Biochemist: An arginine stands beside a patch of aliphatic side chains on our target, the flagellar protein FlbD from Lichenibacterium.

The target is: MRFLRLTQANTGVTIHVNMDQVVVIAPNKTGGAVLLTTAVDKDAARIVPVKETPQEVVAMLDAGAKPAG

The starting nanobody, numbered sequentially rather than by an antibody scheme, is: QVQLVESGGGLVQAGASLRLSCAASGSISSDAIHLMGWYRQAPGKQRELVAAIAGSGDKTNYADSVKGRFTISRDRAKNMVYLQMNSLKPEDTAVYYCNFIIWADGEFQESWGQGTQVTVSS

In silico complex, binder last:
């Protein structure tokens, strides 16, 4: 499982998103990104707006997928 | 607007199988459909996600209560999603709703069907 620390767009709160469940990363109209997920948990939203841009989210995924250095 | 129509529900005995179908109507490209799912709602309970499939077909997820018994699938050419329900139990009794999440007008938009009843007698 790959979790990223992202910033919820509306609240500024740090959230941990299971990127294995993310099917789309799209630009949000108000800035940042909107993530679409297959989450089934009652507490997990399927549409997740974050402050990070799509490019930033992808860069974070790439950094986590490779060994440091 | 996309309209969704479920079919395939009915009354069955425990242990039987049903296959639910959901068809999207309207002028929508299959490329605009990003997430499809089946939800269910039993009397007195909250609606719950049963199964979801990405528009690409490469990711699926299931509620623990249905894993190994239910299979979600899609027909991309027809903009359809299916739920194969095997080994049905009385606790599977619910109204089943299909849901599409589409990208339109620069945002994700949800569409819901009107639901199809599944009743499993013991």
């Amino acid at each position: 499982m790959r979790f990223l620390r992202l910033t919820q767009a509306n609240t500024g709160v740090t959230i941990h998103v299971n990127m294995d469940q993310v099917v789309v990363i799209a630009p949000n109209k108000t800035g940042g990104a909107v993530l679409l997920t297959t989450a089934v948990d009652k507490d997990a939203a399927r549409i997740v707006p974050v402050k990070e841009t799509p490019q930033e989210v992808v860069a974070m995924l790439d950094a986590g997928a490779k060994p440091a250095g | 607007q996309v309209q969704l129509v479920e079919s395939g529900g009915g009354l069955v005995q425990a242990g039987a199988s049903l296959r639910l179908s959901c068809a999207a109507s309207g002028s929508i490209s299959s490329d605009a459909i990003h997430l499809m799912g089946w939800y269910r709602q039993a009397p007195g309970k909250q609606r719950e996600l049963v199964a979801a499939i990405a528009g690409s077909g490469d990711k699926t997820n299931y509620a623990d209560s249905v894993k190994g018994r239910f299979t979600i699938s899609r027909d991309r050419a027809k903009n359809m999603v299916y739920l194969q329900m095997n080994s049905l139990k009385p606790e599977d009794t619910a109204v089943y709703y299909c849901n599409f999440i589409i990208w339109a007008d620069g945002e994700f938009q949800e569409s819901w069907g009107q639901g199809t009843q599944v009743t499993v007698s013991s």

How do they meet?

Structural biologist: Every structure and outcome here is computed, with nothing measured. That arginine, target R46, hydrogen-bonds to the binder's framework Y39. Binder H34, L35, I101 and F108 cover a hydrophobic strand surface that includes target V24, V34, L36 and I47, while CDR3 also reaches target K29 in a loop. Each mutant is compared with the parent, the best design so far.

Biochemist: What does T60S in CDR2 do?

Structural biologist: Predicted binding is essentially unchanged. Neither threonine nor serine keeps a contact with the target, and the parent stays.

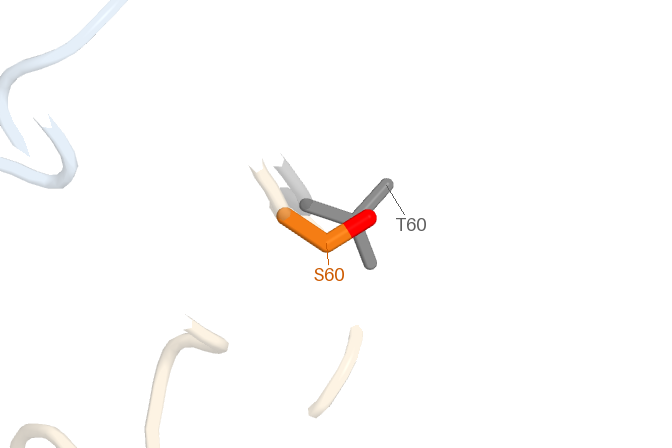
T60S, with the old side chain gray and the new orange; target residues, blue elsewhere, are too distant to draw. Each close-up shows one of several predicted models, with close polar atoms joined by dashes; the text goes by what most predictions agree on, which may be fewer bonds.

Biochemist: And A104R in CDR3?

Structural biologist: The modelled interface holds about level. Like alanine, the long, charged arginine finds no lasting partner, and it is not kept.

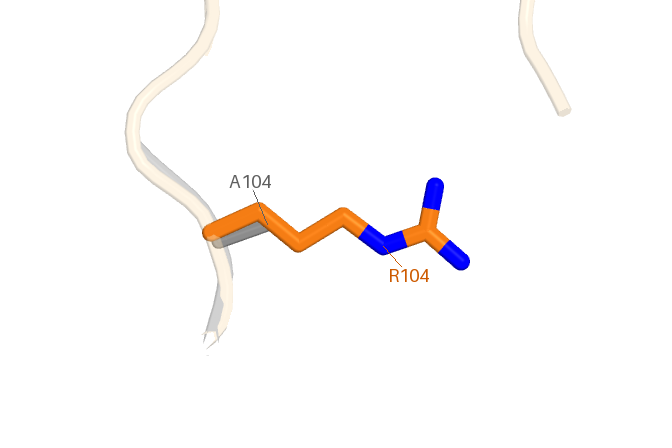
A104R, with no target residue near enough to show.

Biochemist: What about L35N in CDR1?

Structural biologist: Predicted binding is greatly reduced. Leucine rests against target L36, whereas the mutant cannot be placed reliably. A polar amide probably suits this greasy surface poorly.

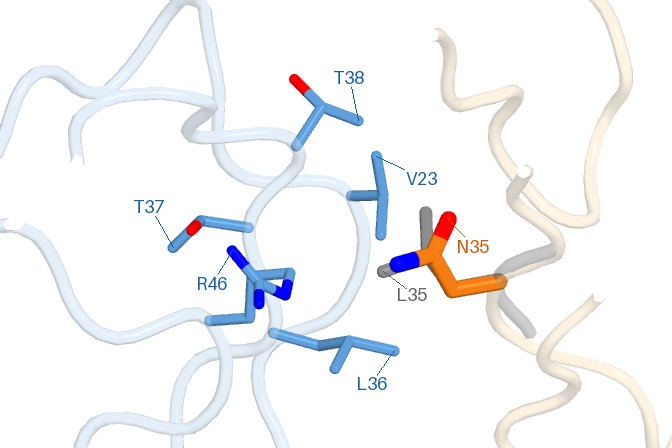
L35N overlaid on the parent's pose, near target V23, L36 and T38.

Biochemist: Suppose A54L in CDR2 comes with W103L in CDR3?

Structural biologist: Predicted binding stays much the same, so neither is kept. Binder position 54 still meets target V23, but 103 loses target A26. Binder H34 moves from target V24 to L36, binder L35 gains target V23, and Y39 trades target R46 for V40. Gains and losses may cancel.

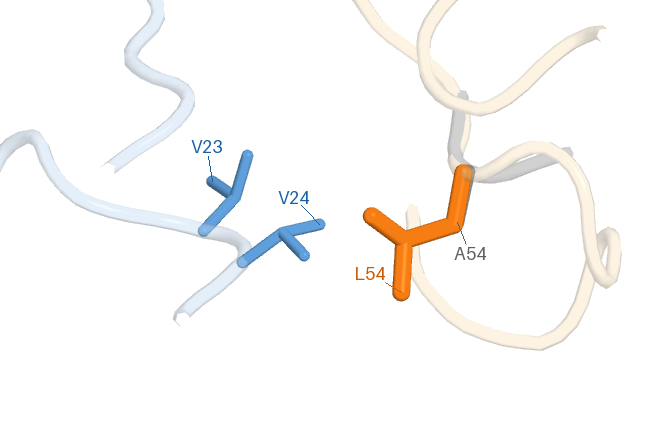
A54L beside target V23 and V24, with the parent overlaid on the mutant's pose.

Biochemist: How does E107D in CDR3 fare?

Structural biologist: It leaves predicted binding about unchanged. Glutamate forms a salt bridge with target K29, which the shorter aspartate only grazes, so that bridge seems to contribute little.

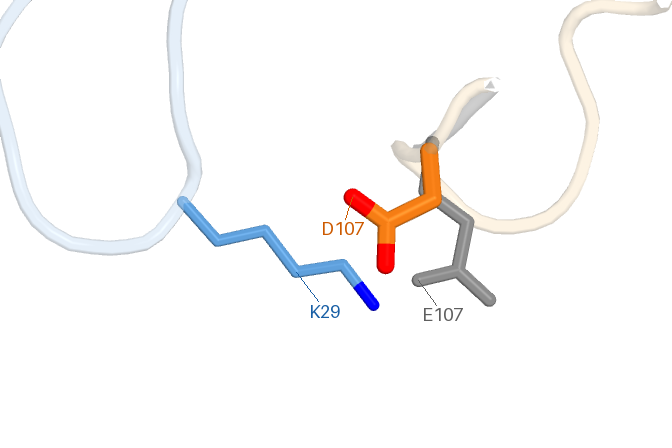
E107D beside target K29.

Biochemist: And A52S in CDR2 with D105P in CDR3?

Structural biologist: The modelled interface deteriorates, with no dependable pose. Binder A52 lies against target T38, and the D105 backbone hydrogen-bonds to target K29. Serine adds polarity, while proline restricts the backbone and removes its amide hydrogen; either could be responsible.

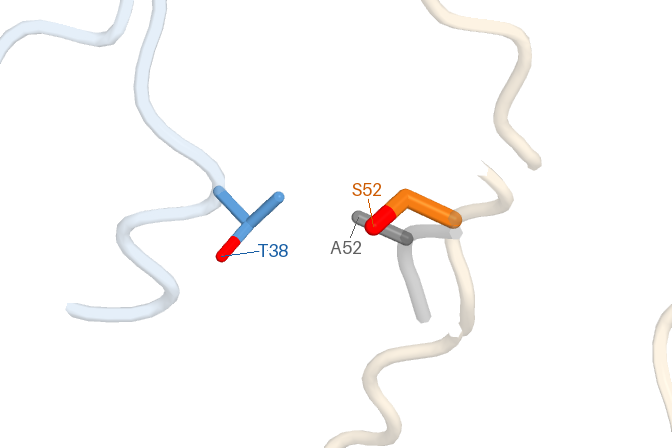
A52S beside target T38.

Biochemist: What happens with L35W?

Structural biologist: Predicted binding is reduced. Leucine's contact with target L36 gives way to an uncertain placement of the binder. Tryptophan is hydrophobic but perhaps too bulky here.

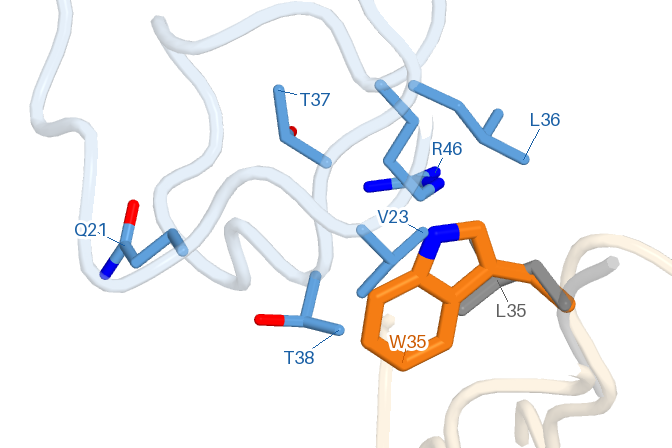
L35W overlaid on the parent's pose, near target V23, L36 and R46.

Biochemist: And L35I?

Structural biologist: The modelled interface deteriorates, again without a settled pose. Isoleucine matches leucine's size but branches nearer the backbone, suggesting that shape matters against target L36.

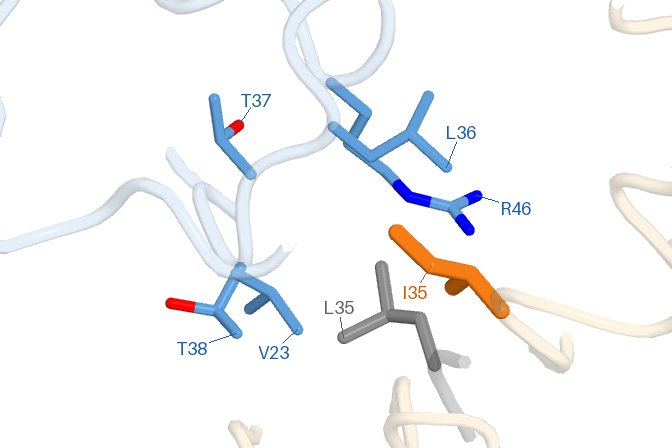
L35I among target V23, L36, T37 and T38.

Biochemist: What does H34Y in CDR1 do?

Structural biologist: The modelled interface improves greatly, and this mutant becomes the parent. Histidine lies against target V24; tyrosine lies against target L36, and the pose shifts. Binder L35 gains target V23, framework L49 moves from target V40 to T38, and A54 leaves target V23. Binder N61 switches its backbone partner from target T38 to D20. The larger aromatic ring may seat the binder better on the hydrophobic strands.

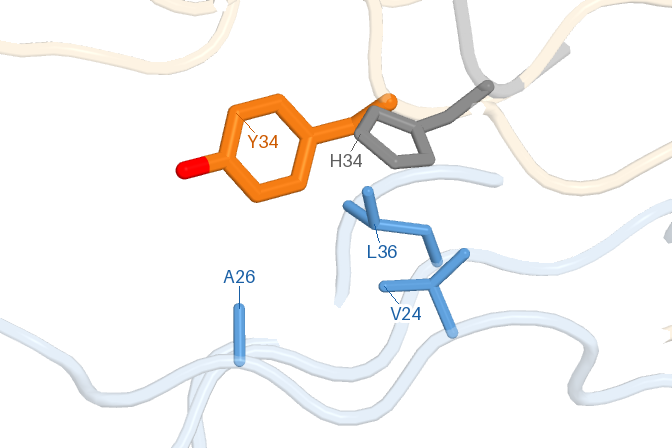
H34Y with target V24, A26 and L36.

Biochemist: How about N61Y in CDR2?

Structural biologist: Predicted binding is sharply reduced. Asparagine hydrogen-bonds to target T38 and the D20 backbone, while tyrosine merely brushes both, although binder W103 gains target K29. The ring may be too large to settle there.

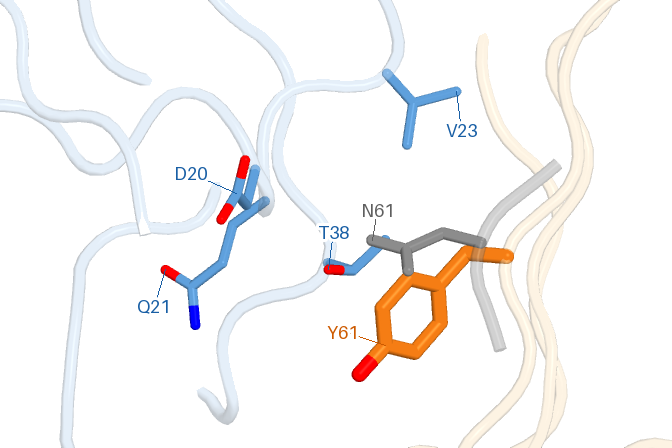
N61Y near target D20, Q21, V23 and T38.

Biochemist: And F108L in CDR3?

Structural biologist: The modelled interface deteriorates badly. Phenylalanine spans target A26, V34, L36 and I47; with leucine, no reliable arrangement emerges. Presumably the smaller side chain cannot replace the broad ring.

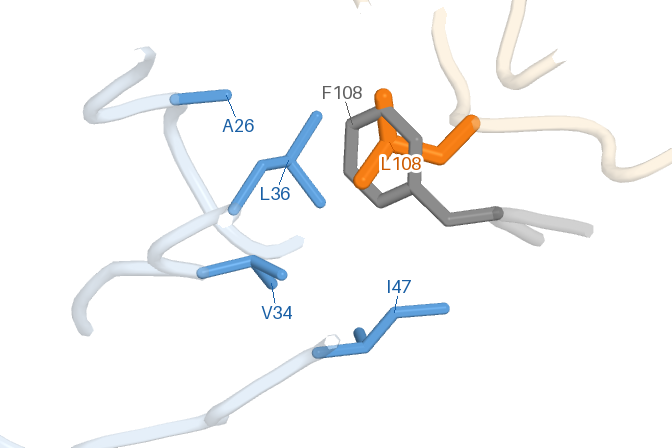
F108L with target A26, V34, L36 and I47.

Biochemist: What comes of Y34E?

Structural biologist: Predicted binding is greatly reduced. Glutamate meets target V24 instead of L36, and the contacts largely revert to the starting pattern: binder L35 loses target V23, L49 returns to target V40, and N61 releases target D20. A charge probably fits this nonpolar patch poorly.

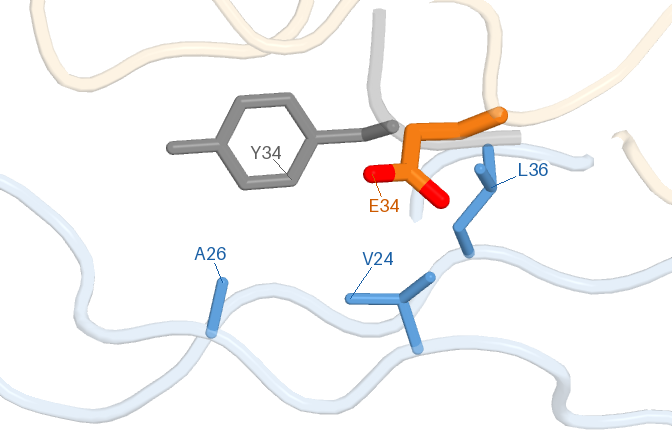
Y34E with target V24, A26 and L36.

Biochemist: And Y34K together with T60S?

Structural biologist: The modelled interface deteriorates. Lysine also exchanges target L36 for V24, with a similar pose shift, while binder position 60 stays out of contact. Since T60S alone is neutral in the starting design, lysine is the likelier cause.

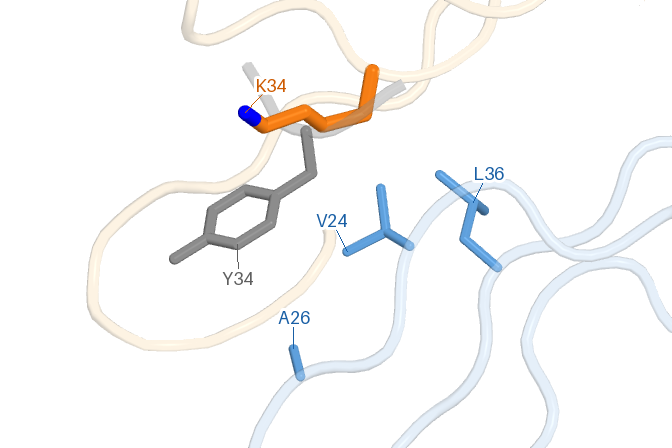
Y34K with target V24, A26 and L36.

Biochemist: What about Y34N?

Structural biologist: Predicted binding is strongly reduced. Asparagine keeps target L36 and adds V24, yet the pose shifts much as with glutamate. Avoiding charge is apparently not enough, which points to tyrosine's large ring.

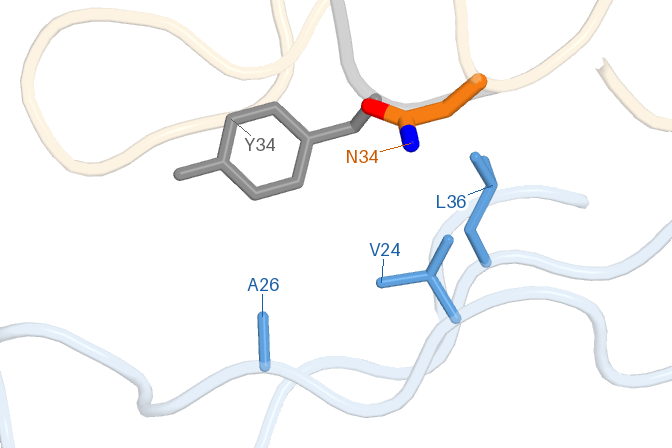
Y34N with target V24, A26 and L36.

Biochemist: How do M36L in CDR1 and N61S fare together?

Structural biologist: Predicted binding is improved, and both mutations join H34Y in the parent. Binder position 36 has no persistent target contact before or after. S61 gives up the hydrogen bonds to target D20 and T38 and only skims V23, while binder W112 loses target R46. These contacts don't explain the gain, and neither mutation can be credited alone. Those hydrogen bonds look dispensable, though, so bulk better explains N61Y.

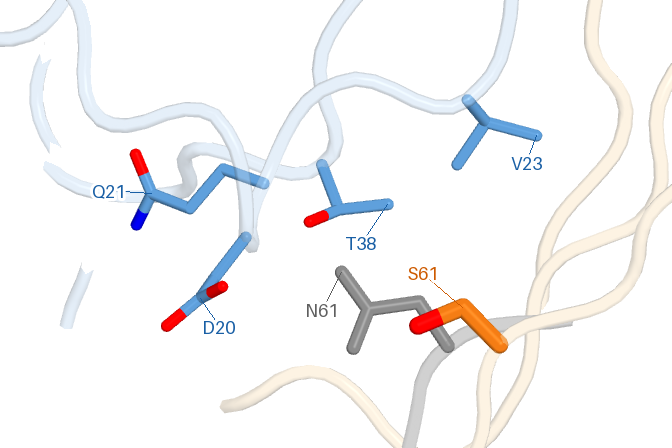
N61S near target D20, Q21, V23 and T38.

Biochemist: What does L35I do in this parent?

Structural biologist: The modelled interface deteriorates severely. Leucine touches target V23, V24, L36 and T37; isoleucine misses T37. Its different branching again seems to spoil the fit.

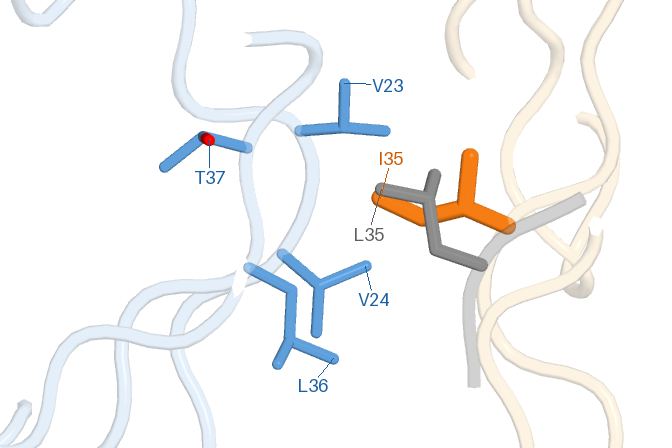
L35I with target V23, V24, L36 and T37.

Biochemist: And A52I in CDR2 with I101V in CDR3?

Structural biologist: Predicted binding is greatly reduced. Alanine hardly reaches target T38 in this parent, whereas I52 presses against T38 and R46. V101 keeps target L36 and I47 but loses R46. The pose shifts, and binder L35 loses target V23, V24 and T37. Added bulk at 52, shorter reach at 101, or both may displace it.

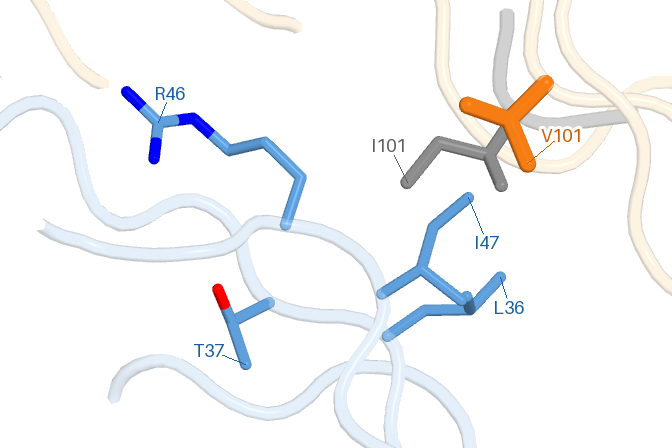
I101V with target L36, T37, R46 and I47.

Biochemist: Which design comes out best overall?

Structural biologist: The one carrying H34Y, M36L and N61S. Its predicted binding is greatly improved over the start, with moderate confidence in the modelled interface.

Its sequence is: QVQLVESGGGLVQAGASLRLSCAASGSISSDAIYLLGWYRQAPGKQRELVAAIAGSGDKTSYADSVKGRFTISRDRAKNMVYLQMNSLKPEDTAVYYCNFIIWADGEFQESWGQGTQVTVSS

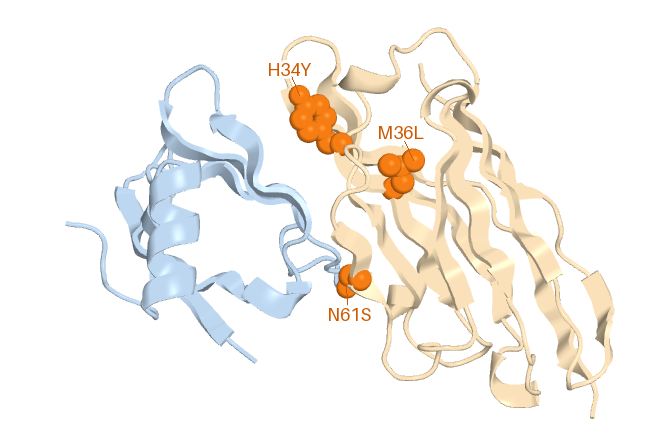
The final complex, with the target pale blue, the binder pale orange, and the H34Y, M36L and N61S side chains as orange spheres.

Biochemist: So what does this target want from a binder?

Structural biologist: The predictions favor closely fitted hydrophobic side chains around target L36: tyrosine at binder position 34, leucine at 35 and phenylalanine at 108. Binder I101 joins them, though no mutation isolates its role. Around that core, binder Y39 and N99 hydrogen-bond to target R46, E110 forms a salt bridge with it, and K59 bonds to the target's V22 backbone; none of these polar residues is probed by mutation.

The predictions disfavor charged or small polar residues at binder position 34, changes of polarity, bulk or branching at 35, a smaller aliphatic residue at 108 and a large ring at 61. They tolerate the mutations tried at 60, 104 and 107, even at the cost of the salt bridge to target K29.